Exploring a nanobody's interface with an archaeal phosphatase domain

The surface this nanobody covers is mostly loops, bordered by short stretches of helix, and it mixes basic and acidic side chains with a few hydrophobic ones. It belongs to a phosphotyrosine protein phosphatase I domain-containing protein from Archaea. Every structure and outcome here comes from computer modelling of the complex, with nothing measured.

Target sequence: MKILFVCKGNMFRSQLAEYFFNKSAKKHRAESAGINARYAGIRLSRLYHIESGRAKDAEKFIAELDKEMLEKVPKQLTPEMIDASDKVVVLLESEKEMPDYLKNSPKLIFWKMIDGIKEDGSTRPYGELCRIREQIKEKVEKLVKSIS

Starting nanobody: QVQLVESGGGSVQAGGSLRLSCAASGQTDSILVMGWFRQAPGKEREGVAALVTENGITYYADSVKGRFTVSLDNAKNTVYLQMNSLKPEDTALYYCAAREEISYNELVEEDYDYWGQGTQVTVSA

Predicted complex (target, then binder):
Amino acid sequence: MKILFVCKGNMFRSQLAEYFFNKSAKKHRAESAGINARYAGIRLSRLYHIESGRAKDAEKFIAELDKEMLEKVPKQLTPEMIDASDKVVVLLESEKEMPDYLKNSPKLIFWKMIDGIKEDGSTRPYGELCRIREQIKEKVEKLVKSIS
Amino acid sequence: QVQLVESGGGSVQAGGSLRLSCAASGQTDSILVMGWFRQAPGKEREGVAALVTENGITYYADSVKGRFTVSLDNAKNTVYLQMNSLKPEDTALYYCAAREEISYNELVEEDYDYWGQGTQVTVSA
């Protein structure tokens, strides 16, 4: 089974979901994409590297989990990705953010999820990032069990 | 540190075209986004166009969509603003700006780290 995790930018929520899924699901695979991947193709290490930057806590947080994730890149969601997937799991703060082409998909699963990255590019405090991580991990683990 | 130098401003009749250039120098590898802003007399500075340097994705203010094009010459570290079908309301001081950090809005001046001196564009009726 192939799972597609989707969030807004593909820099945080869907990257974490992909990571946890692929660590636990040996007979299934996941990819991730963003509804609007502003920085598509640019490594997370480049996007989060700024020492005095607004995203500093996200870099530390990701590196502590697995520094190989910093080599991942955001990807722009395409119709081909949806067609190639068995399930599309959308992680957004509200269903109102979801484009119409996803709302009507029979493959859709919606997970209400706060973004670790705010609109101005700053990160939420480290403790909130950890809480978001644990929420995503728990939902992914339940998903993996449901499709084993 | 990054320095930005704009050029290409001038006077043109309505319906004409101009191409602005912004040459970046210094630690330019740190730049994630380059943008163009403008300030008309008596108005606040507003975002016009922006480009993410590594992937080429562009953003435009609604007032310039279809008329203006932002582009980048990586070899020269120079961003361009091609302005076509110019109108008197495009008259402004145009600024080049650069940003090192992510944001979900490319046209918000508060997120930009480096600024040029500006170049004047005057469009006569």
């Amino acid at each position: 089974m192939k799972i597609l995790f989707v969030c807004k930018g593909n820099m945080f929520r869907s990257q974490l979901a992909e990571y946890f899924f692929n660590k636990s699901a040996k007979k299934h695979r996941a990819e991730s994409a963003g509804i609007n991947a502003r920085y598509a193709g640019i490594r997370l290490s480049r996007l989060y590297h700024i020492e005095s930057g607004r995203a500093k806590d996200a870099e530390k947080f990701i590196a502590e989990l697995d520094k190989e994730m910093l080599e991942k890149v955001p990807k722009q969601l395409t119709p081909e990705m949806i067609d190639a997937s068995d399930k599309v799991v959308v992680l957004l703060e509200s269903e109102k953010e979801m484009p119409d082409y996803l709302k009507n998909s029979p493959k859709l699963i919606f997970w209400k999820m706060i973004d670790g990255i705010k609109e101005d590019g700053s990160t939420r405090p480290y403790g909130e990032l950890c809480r978001i991580r644990e929420q995503i991990k728990e939902k992914v683990e339940k998903l993996v069990k449901s499709i084993s | 540190q990054v320095q930005l130098v704009e050029s290409g401003g001038g006077s043109v009749q309505a319906g004409g075209s101009l191409r602005l250039s912004c040459a970046a120098s210094g630690q330019t590898d740190s730049i994630l986004v380059m943008g163009w802003f403008r300030q008309a007399p008596g108005k606040e500075r507003e975002g016009v166009a922006a480009l993410v340097t590594e992937n080429g994705i562009t953003y435009y203010a609604d007032s310039v969509k279809g008329r203006f094009t932002v582009s980048l010459d990586n070899a020269k570290n120079t961003v361009y603003l091609q302005m076509n079908s110019l109108k008197p309301e495009d008259t402004a001081l145009y600024y080049c700006a650069a940003r090192e950090e992510i944001s979900y809005n490319e046209l918000v001046e508060e997120d930009y780290d480096y600024w040029g001196q500006g170049t004047q564009v005057t469009v006569s009726a």

Residues are numbered sequentially along each chain, without an antibody numbering scheme. All mutations are in the nanobody, whose binding loops are CDR1, CDR2 and CDR3. Each trial is made from, and compared with, the best design so far, initially the starting nanobody.

Trial 1. What does Glu101Ser do? This CDR3 glutamate lies against the target's Ile50, Gly53 and Arg54, forming a salt bridge with Arg54 and a hydrogen bond to its backbone. Prediction: The design ranks about the same, and the mutation is not kept. Serine only grazes the target's Tyr39, Ile50 and Arg54. The salt bridge goes, but so does a close approach between the nanobody's Arg99 and the target's Arg54, so a lost attraction may be offset by less repulsion.

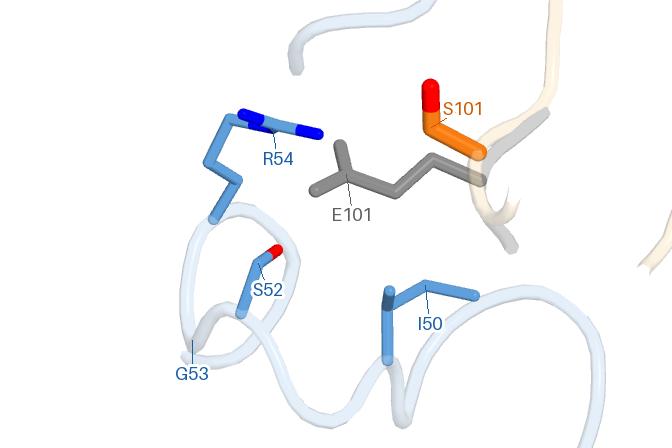
Glu101Ser beside the target's Ile50, Ser52, Gly53 and Arg54, with the old side chain gray, the new one orange and target residues blue. In every panel, a dashed line is a polar contact in that particular model; some don't hold up in repeat predictions, and the text doesn't count them.

Trial 2. How does Ile102Leu fare? In CDR3, Ile102 nestles among the target's Met11, Tyr39, Leu47, Ala55, Ile117 and Gly121, and its backbone hydrogen-bonds to Arg54. Prediction: Computed binding goes down, so isoleucine stays. Leucine loses touch with Ala55 and Ile117, and the bond to Arg54 disappears. The two side chains are equal in size but branch at different carbons, which suggests that this hydrophobic pocket is selective for shape.

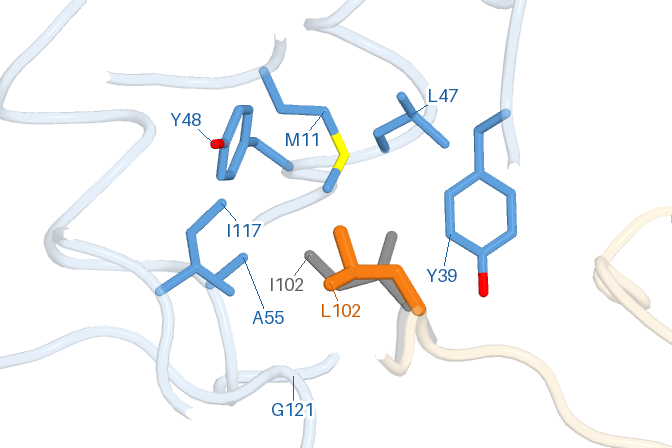
Ile102Leu among the target's Met11, Tyr39, Leu47, Ala55 and Ile117.

Trial 3. What follows from Ser30Ala? This CDR1 serine hydrogen-bonds through its backbone to the target's Arg46. Prediction: The ranking is essentially unchanged, and the best design so far stands. Alanine makes the same backbone bond, so the serine hydroxyl probably contributes little.

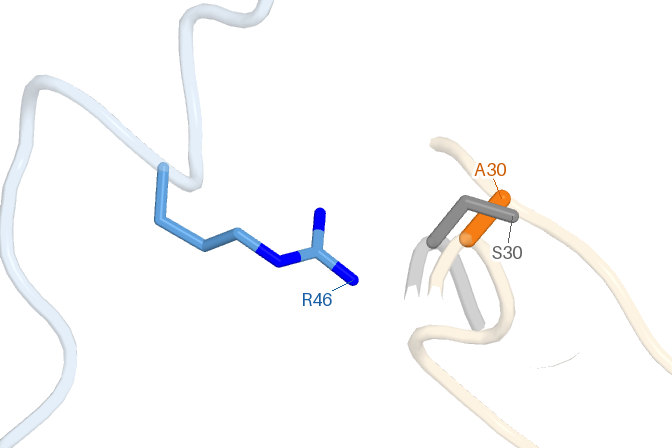
Ser30Ala next to the target's Arg46.

Trial 4. What about Glu101Ser+Tyr104Arg? Glu101 pairs with the target's Arg54. Tyr104, also in CDR3, rests against the target's Lys8, Ile117, Lys118 and Glu119, hydrogen-bonds to Asp115, and uses its backbone to bond with Arg38 and Glu119. Prediction: Computed binding holds roughly level, and neither mutation is kept. Ser101 merely brushes the target's His49. Arg104 retains the bond to Arg38 and contact with Glu119 but loses the tyrosine's other partners, while the backbone of the nanobody's Ser103 gains a bond to Arg38. The aromatic ring appears to be dispensable.

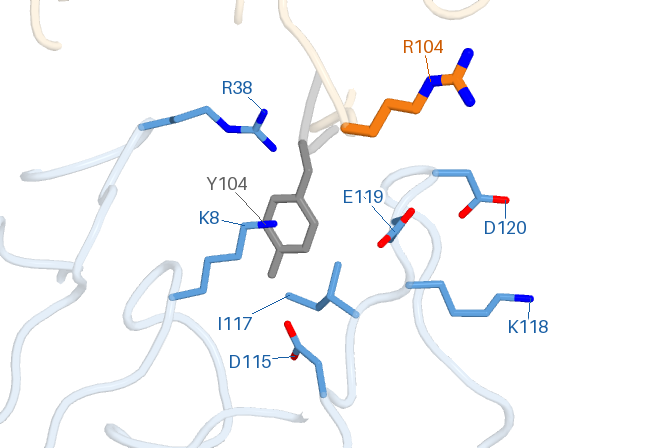
Tyr104Arg near the target's Lys8, Arg38, Asp115 and Glu119.

Trial 5. What is the effect of Ile102Trp? The isoleucine occupies the target pocket lined by Met11, Tyr39, Leu47 and Ile117. Prediction: The design ranks far lower and is dropped. The nanobody cannot be placed reliably, so there are no new contacts to read. Tryptophan's double ring is probably too large for a pocket where even leucine fits less well.

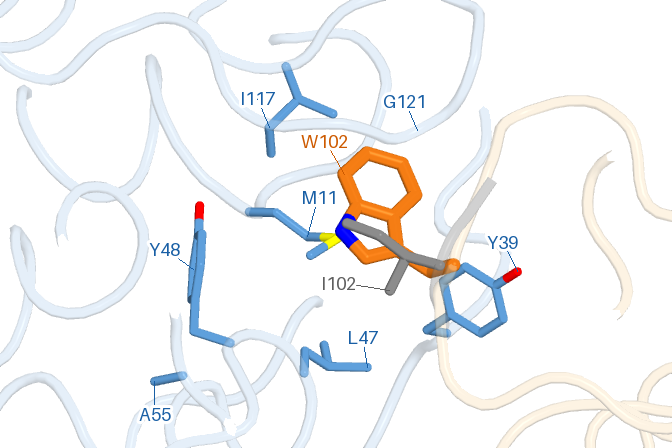
Ile102Trp with the target's Met11, Tyr39, Leu47 and Ile117.

Trial 6. What does Glu54Tyr bring? This CDR2 glutamate touches the target's Ile42 and forms a salt bridge with its Arg46. Prediction: Computed binding goes down sharply, and the mutation is discarded. The nanobody shifts position, with the tyrosine now against the target's Lys103 and hydrogen-bonded to its backbone. The bonds from the nanobody's Ile31 to the target's Arg46, and from its Arg99 to the target's Tyr39, are lost. A bulky ring may be hard to accommodate in the original arrangement.

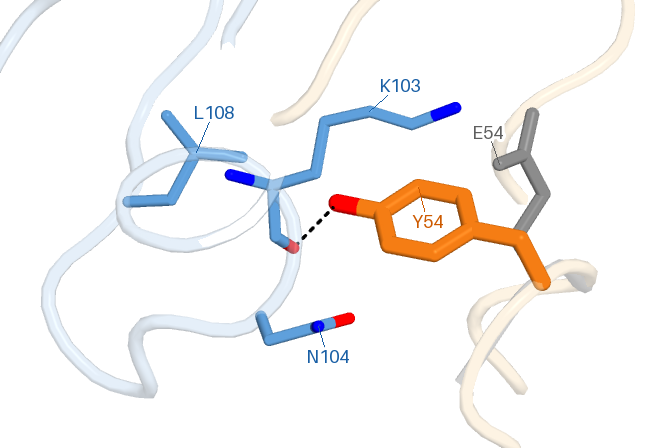
Glu54Tyr near the target's Lys103, Asn104 and Leu108, with the earlier nanobody overlaid on the variant's pose.

Trial 7. How does Glu54Val compare? It replaces the same CDR2 partner of the target's Ile42 and Arg46. Prediction: This design ranks much lower and is set aside. Valine still touches Ile42 but cannot form the salt bridge, and the nanobody's Glu101 loses contact with the target's Ile50 and Gly53. These changes alone do not establish the cause. Valine branches close to the backbone, which might strain this part of the loop.

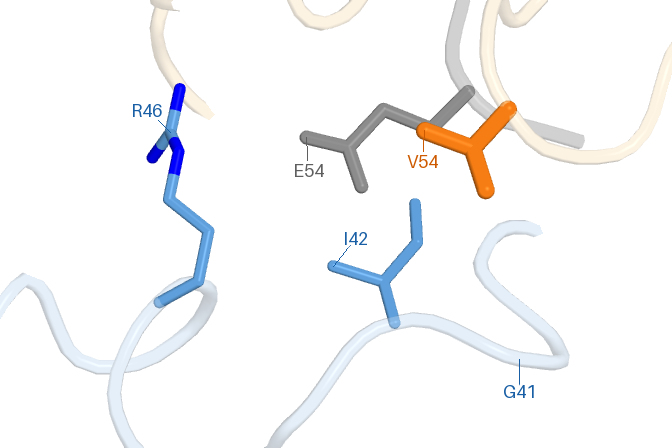
Glu54Val beside the target's Gly41, Ile42 and Arg46.

Trial 8. What comes of Glu100Met+Glu101Gln? In CDR3, Glu100 only skims the target's Arg46 and Ile50, while Glu101 forms the salt bridge with Arg54. Prediction: There is no real change in rank, and the pair is not adopted. Methionine lightly touches Ile50, and glutamine lies against Arg54 without the ionic bond. Neither negative charge seems essential in this design.

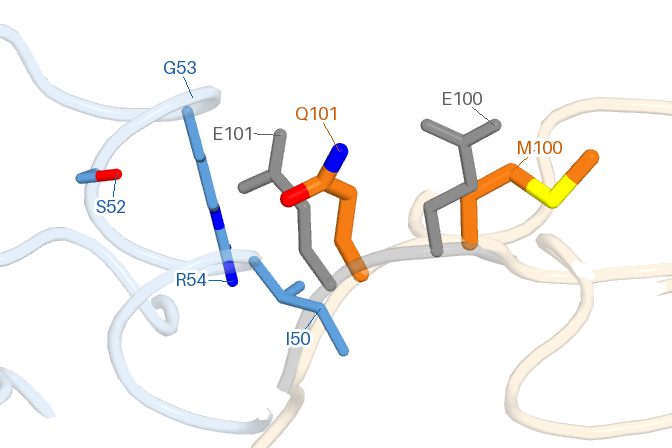
Glu100Met+Glu101Gln near the target's Ile50, Ser52, Gly53 and Arg54.

Trial 9. What happens with Tyr104Asn? The tyrosine contacts the target's Lys8 and the stretch from Ile117 to Glu119, and bonds to Asp115 and Arg38. Prediction: Computed binding stays about where it was, so tyrosine remains. Asparagine keeps the backbone bond to Arg38, touches Glu119, and hydrogen-bonds to the backbones of Lys118 and Glu119. These polar contacts may make up for the missing ring.

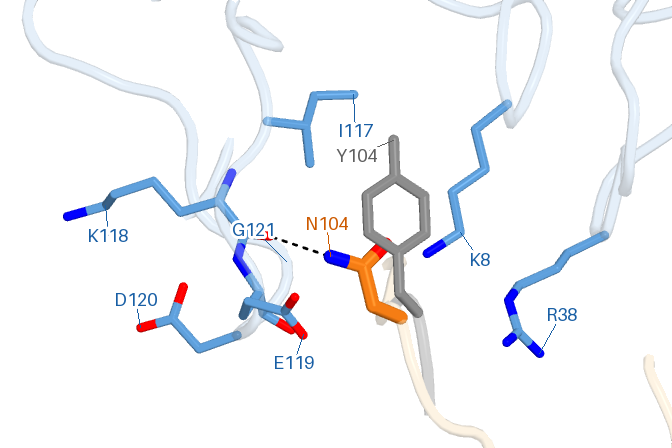
Tyr104Asn with the target's Lys8, Arg38, Lys118 and Glu119.

Trial 10. Where does Glu106Tyr lead? This CDR3 glutamate lies against the target's Arg38, forms a salt bridge with it, and hydrogen-bonds to Tyr39. Prediction: The rank falls steeply, and the mutation is rejected. No dependable arrangement of the complex emerges. Removing a charge partner for Arg38 is a likely cause, although crowding by the ring could also contribute.

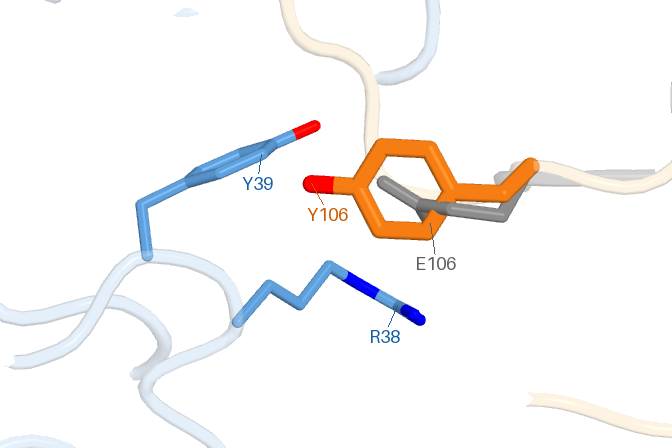
Glu106Tyr by the target's Arg38 and Tyr39, with the variant overlaid on the earlier design's pose.

Trial 11. What does Leu32Ser do? This CDR1 leucine sits against the target's Tyr39 and Leu47. Prediction: Computed binding goes down a long way, so leucine is retained. The model cannot settle on where the nanobody sits. Tyr39 and Leu47 also line the pocket for the nanobody's Ile102, so a small polar serine probably leaves a gap in a shared hydrophobic cluster.

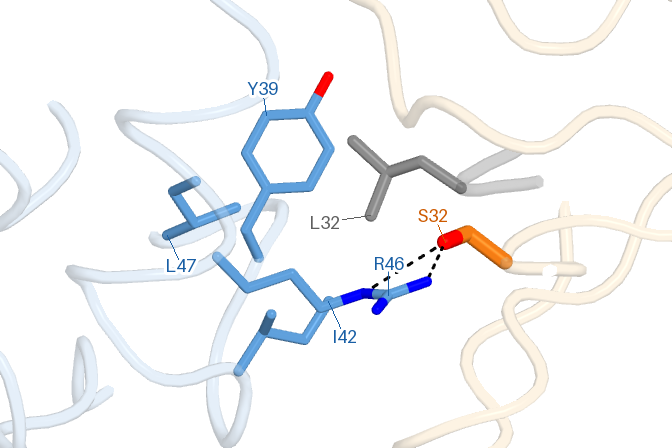
Leu32Ser near the target's Tyr39, Ile42, Arg46 and Leu47.

Trial 12. How does Asn55Ala fare? In CDR2, Asn55 hydrogen-bonds to the backbone of the target's Arg38 and Ala40. Prediction: The variant ranks far lower and is not kept. Its position on the target is uncertain. Alanine's methyl group cannot form hydrogen bonds, suggesting that the asparagine amide anchors CDR2 to this target loop.

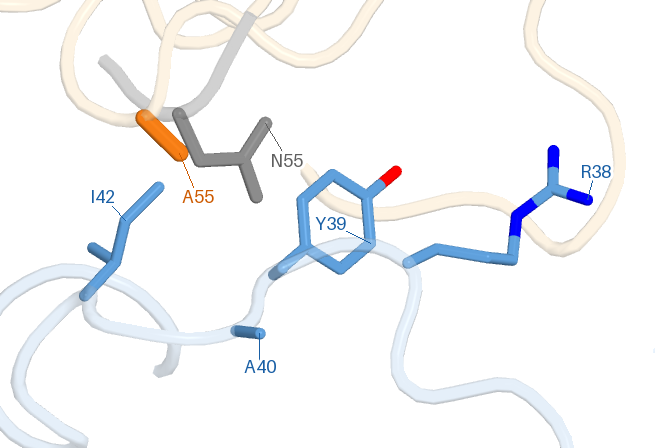
Asn55Ala beside the target's Arg38, Tyr39, Ala40 and Ile42.

Trial 13. What about Asn55Tyr+Tyr104Asp? Asn55 bonds to the target's backbone at Arg38 and Ala40, while Tyr104 bonds to Asp115 and lies along Ile117 to Glu119. Prediction: A large drop in computed binding rules the pair out. No trustworthy complex is predicted. Losing Asn55 could be enough, given the alanine result, and aspartate might also be repelled by the target's Asp115 and Glu119, but the effects cannot be separated.

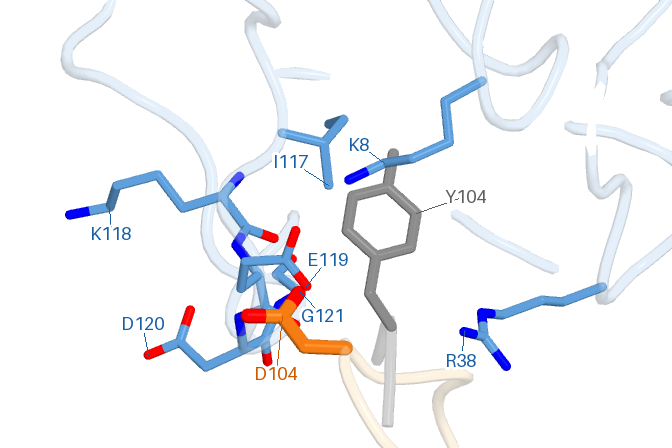
Tyr104Asp near the target's Lys8, Arg38, Glu119 and Asp120, with the variant overlaid on the earlier design's pose.

Trial 14. What follows from Tyr104Arg+Asn105Arg? Tyr104 sits between the target's Lys8 and the loop carrying Asp115 and Glu119, while its CDR3 neighbor Asn105 just reaches Glu119. Prediction: The design ranks higher and becomes the best design so far, with both mutations carried forward. Arg104 forms a salt bridge with Asp115, bonds to the backbone of Ile117, and keeps its own backbone bonds to Arg38 and Glu119. Arg105 lies against Glu119 and Asp120. Positive charge plausibly suits this acidic loop, even though Arg104 comes close to the target's Arg13 and Arg38 and the nanobody's Glu106 loses its bond to Tyr39. Neither mutation is tested alone, so the credit belongs to the pair.

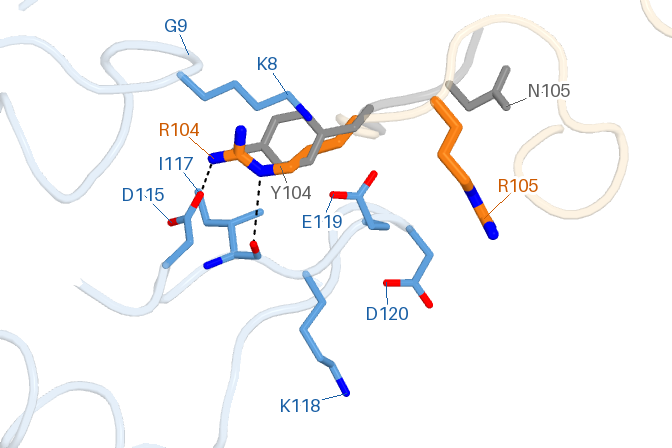
Tyr104Arg+Asn105Arg with the target's Lys8, Asp115, Ile117, Glu119 and Asp120.

Trial 15. What does Glu101Ser do alongside these arginines? Glu101 still contacts the target's Ile50 and Gly53 and pairs with Arg54. Prediction: Computed binding goes up, and the serine joins the best design so far. It makes only glancing contact with the target's Tyr39 and Asp120, but the nanobody's Ser103 now rests against Asp120 and its Arg104 against Lys8. Removing a negative charge may help CDR3 settle toward the acidic loop. The same mutation is neutral in the starting design, so its value appears to depend on its neighbors.

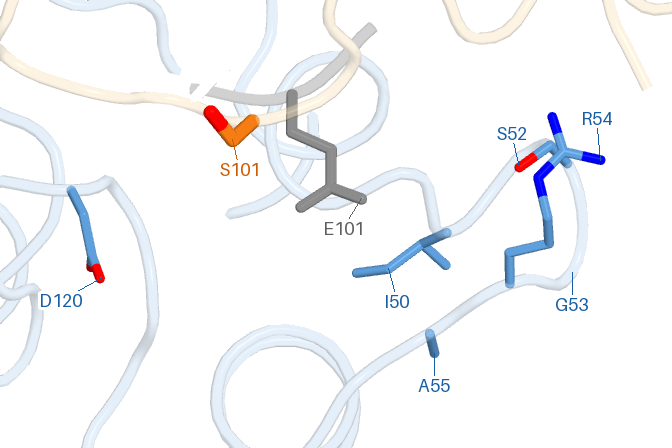
Glu101Ser with the target's Ile50, Gly53, Arg54 and Asp120.

Trial 16. What is the effect of Glu54Gly? The CDR2 glutamate still touches the target's Ile42 and pairs with Arg46. Prediction: The variant ranks higher, and the mutation is kept. Glycine has only faint contact with Ile42, while the nanobody's Ser101 gains a hydrogen bond to the backbone of the target's Asp120. The salt bridge is evidently dispensable here. Glycine may give the loop room and flexibility that tyrosine and valine deny it, although those were tried before CDR3 changed.

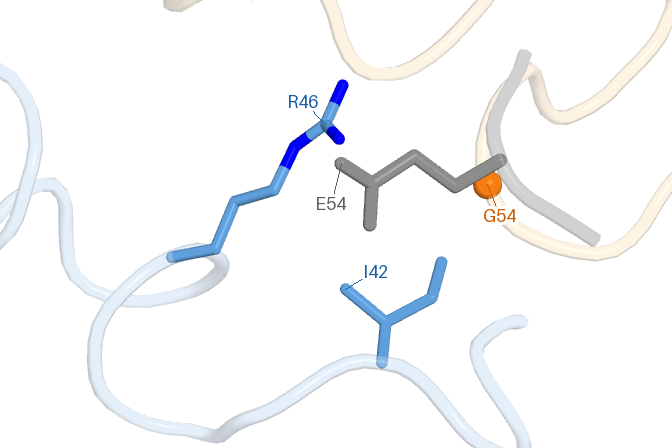
Glu54Gly beside the target's Ile42 and Arg46.

The best design overall carries Glu54Gly+Glu101Ser+Tyr104Arg+Asn105Arg. It ranks far higher than the starting nanobody, and its interface is predicted with confidence.

Final nanobody: QVQLVESGGGSVQAGGSLRLSCAASGQTDSILVMGWFRQAPGKEREGVAALVTGNGITYYADSVKGRFTVSLDNAKNTVYLQMNSLKPEDTALYYCAARESISRRELVEEDYDYWGQGTQVTVSA

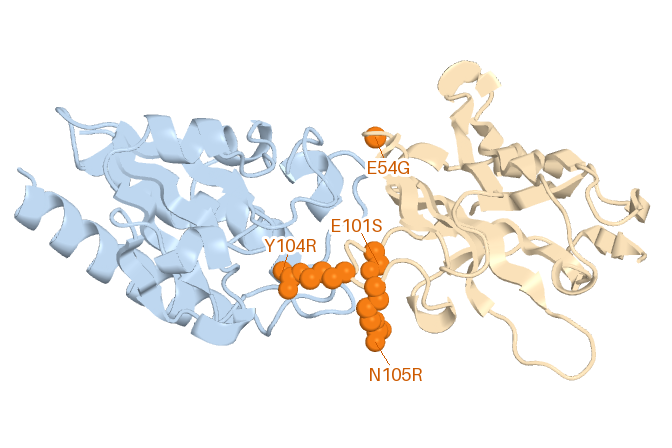
The whole final complex, with the target pale blue, the nanobody pale orange and the side chains that differ from the start shown as orange spheres.

What does this target want from a binder? The predictions favor a closely fitted hydrophobic center, with the nanobody's Ile102 among the target's Met11, Tyr39, Leu47 and Ile117, and its Leu32 alongside at Leu47. They also favor polar anchors on the target loop around Arg38: Asn55 bonding to the backbone, and Glu106 pairing with the arginine.

Facing the target's Asp115, Glu119 and Asp120, the preferred combination is arginine at nanobody positions 104 and 105. With that pair present, serine at 101 and then glycine at 54 raise computed binding, although each gives up a salt bridge. Position 30, which binds through its backbone, tolerates alanine.

The changes the predictions disfavor are leucine or tryptophan at 102, serine at 32, loss of the amide at 55, tyrosine at 106, and valine or tyrosine at 54.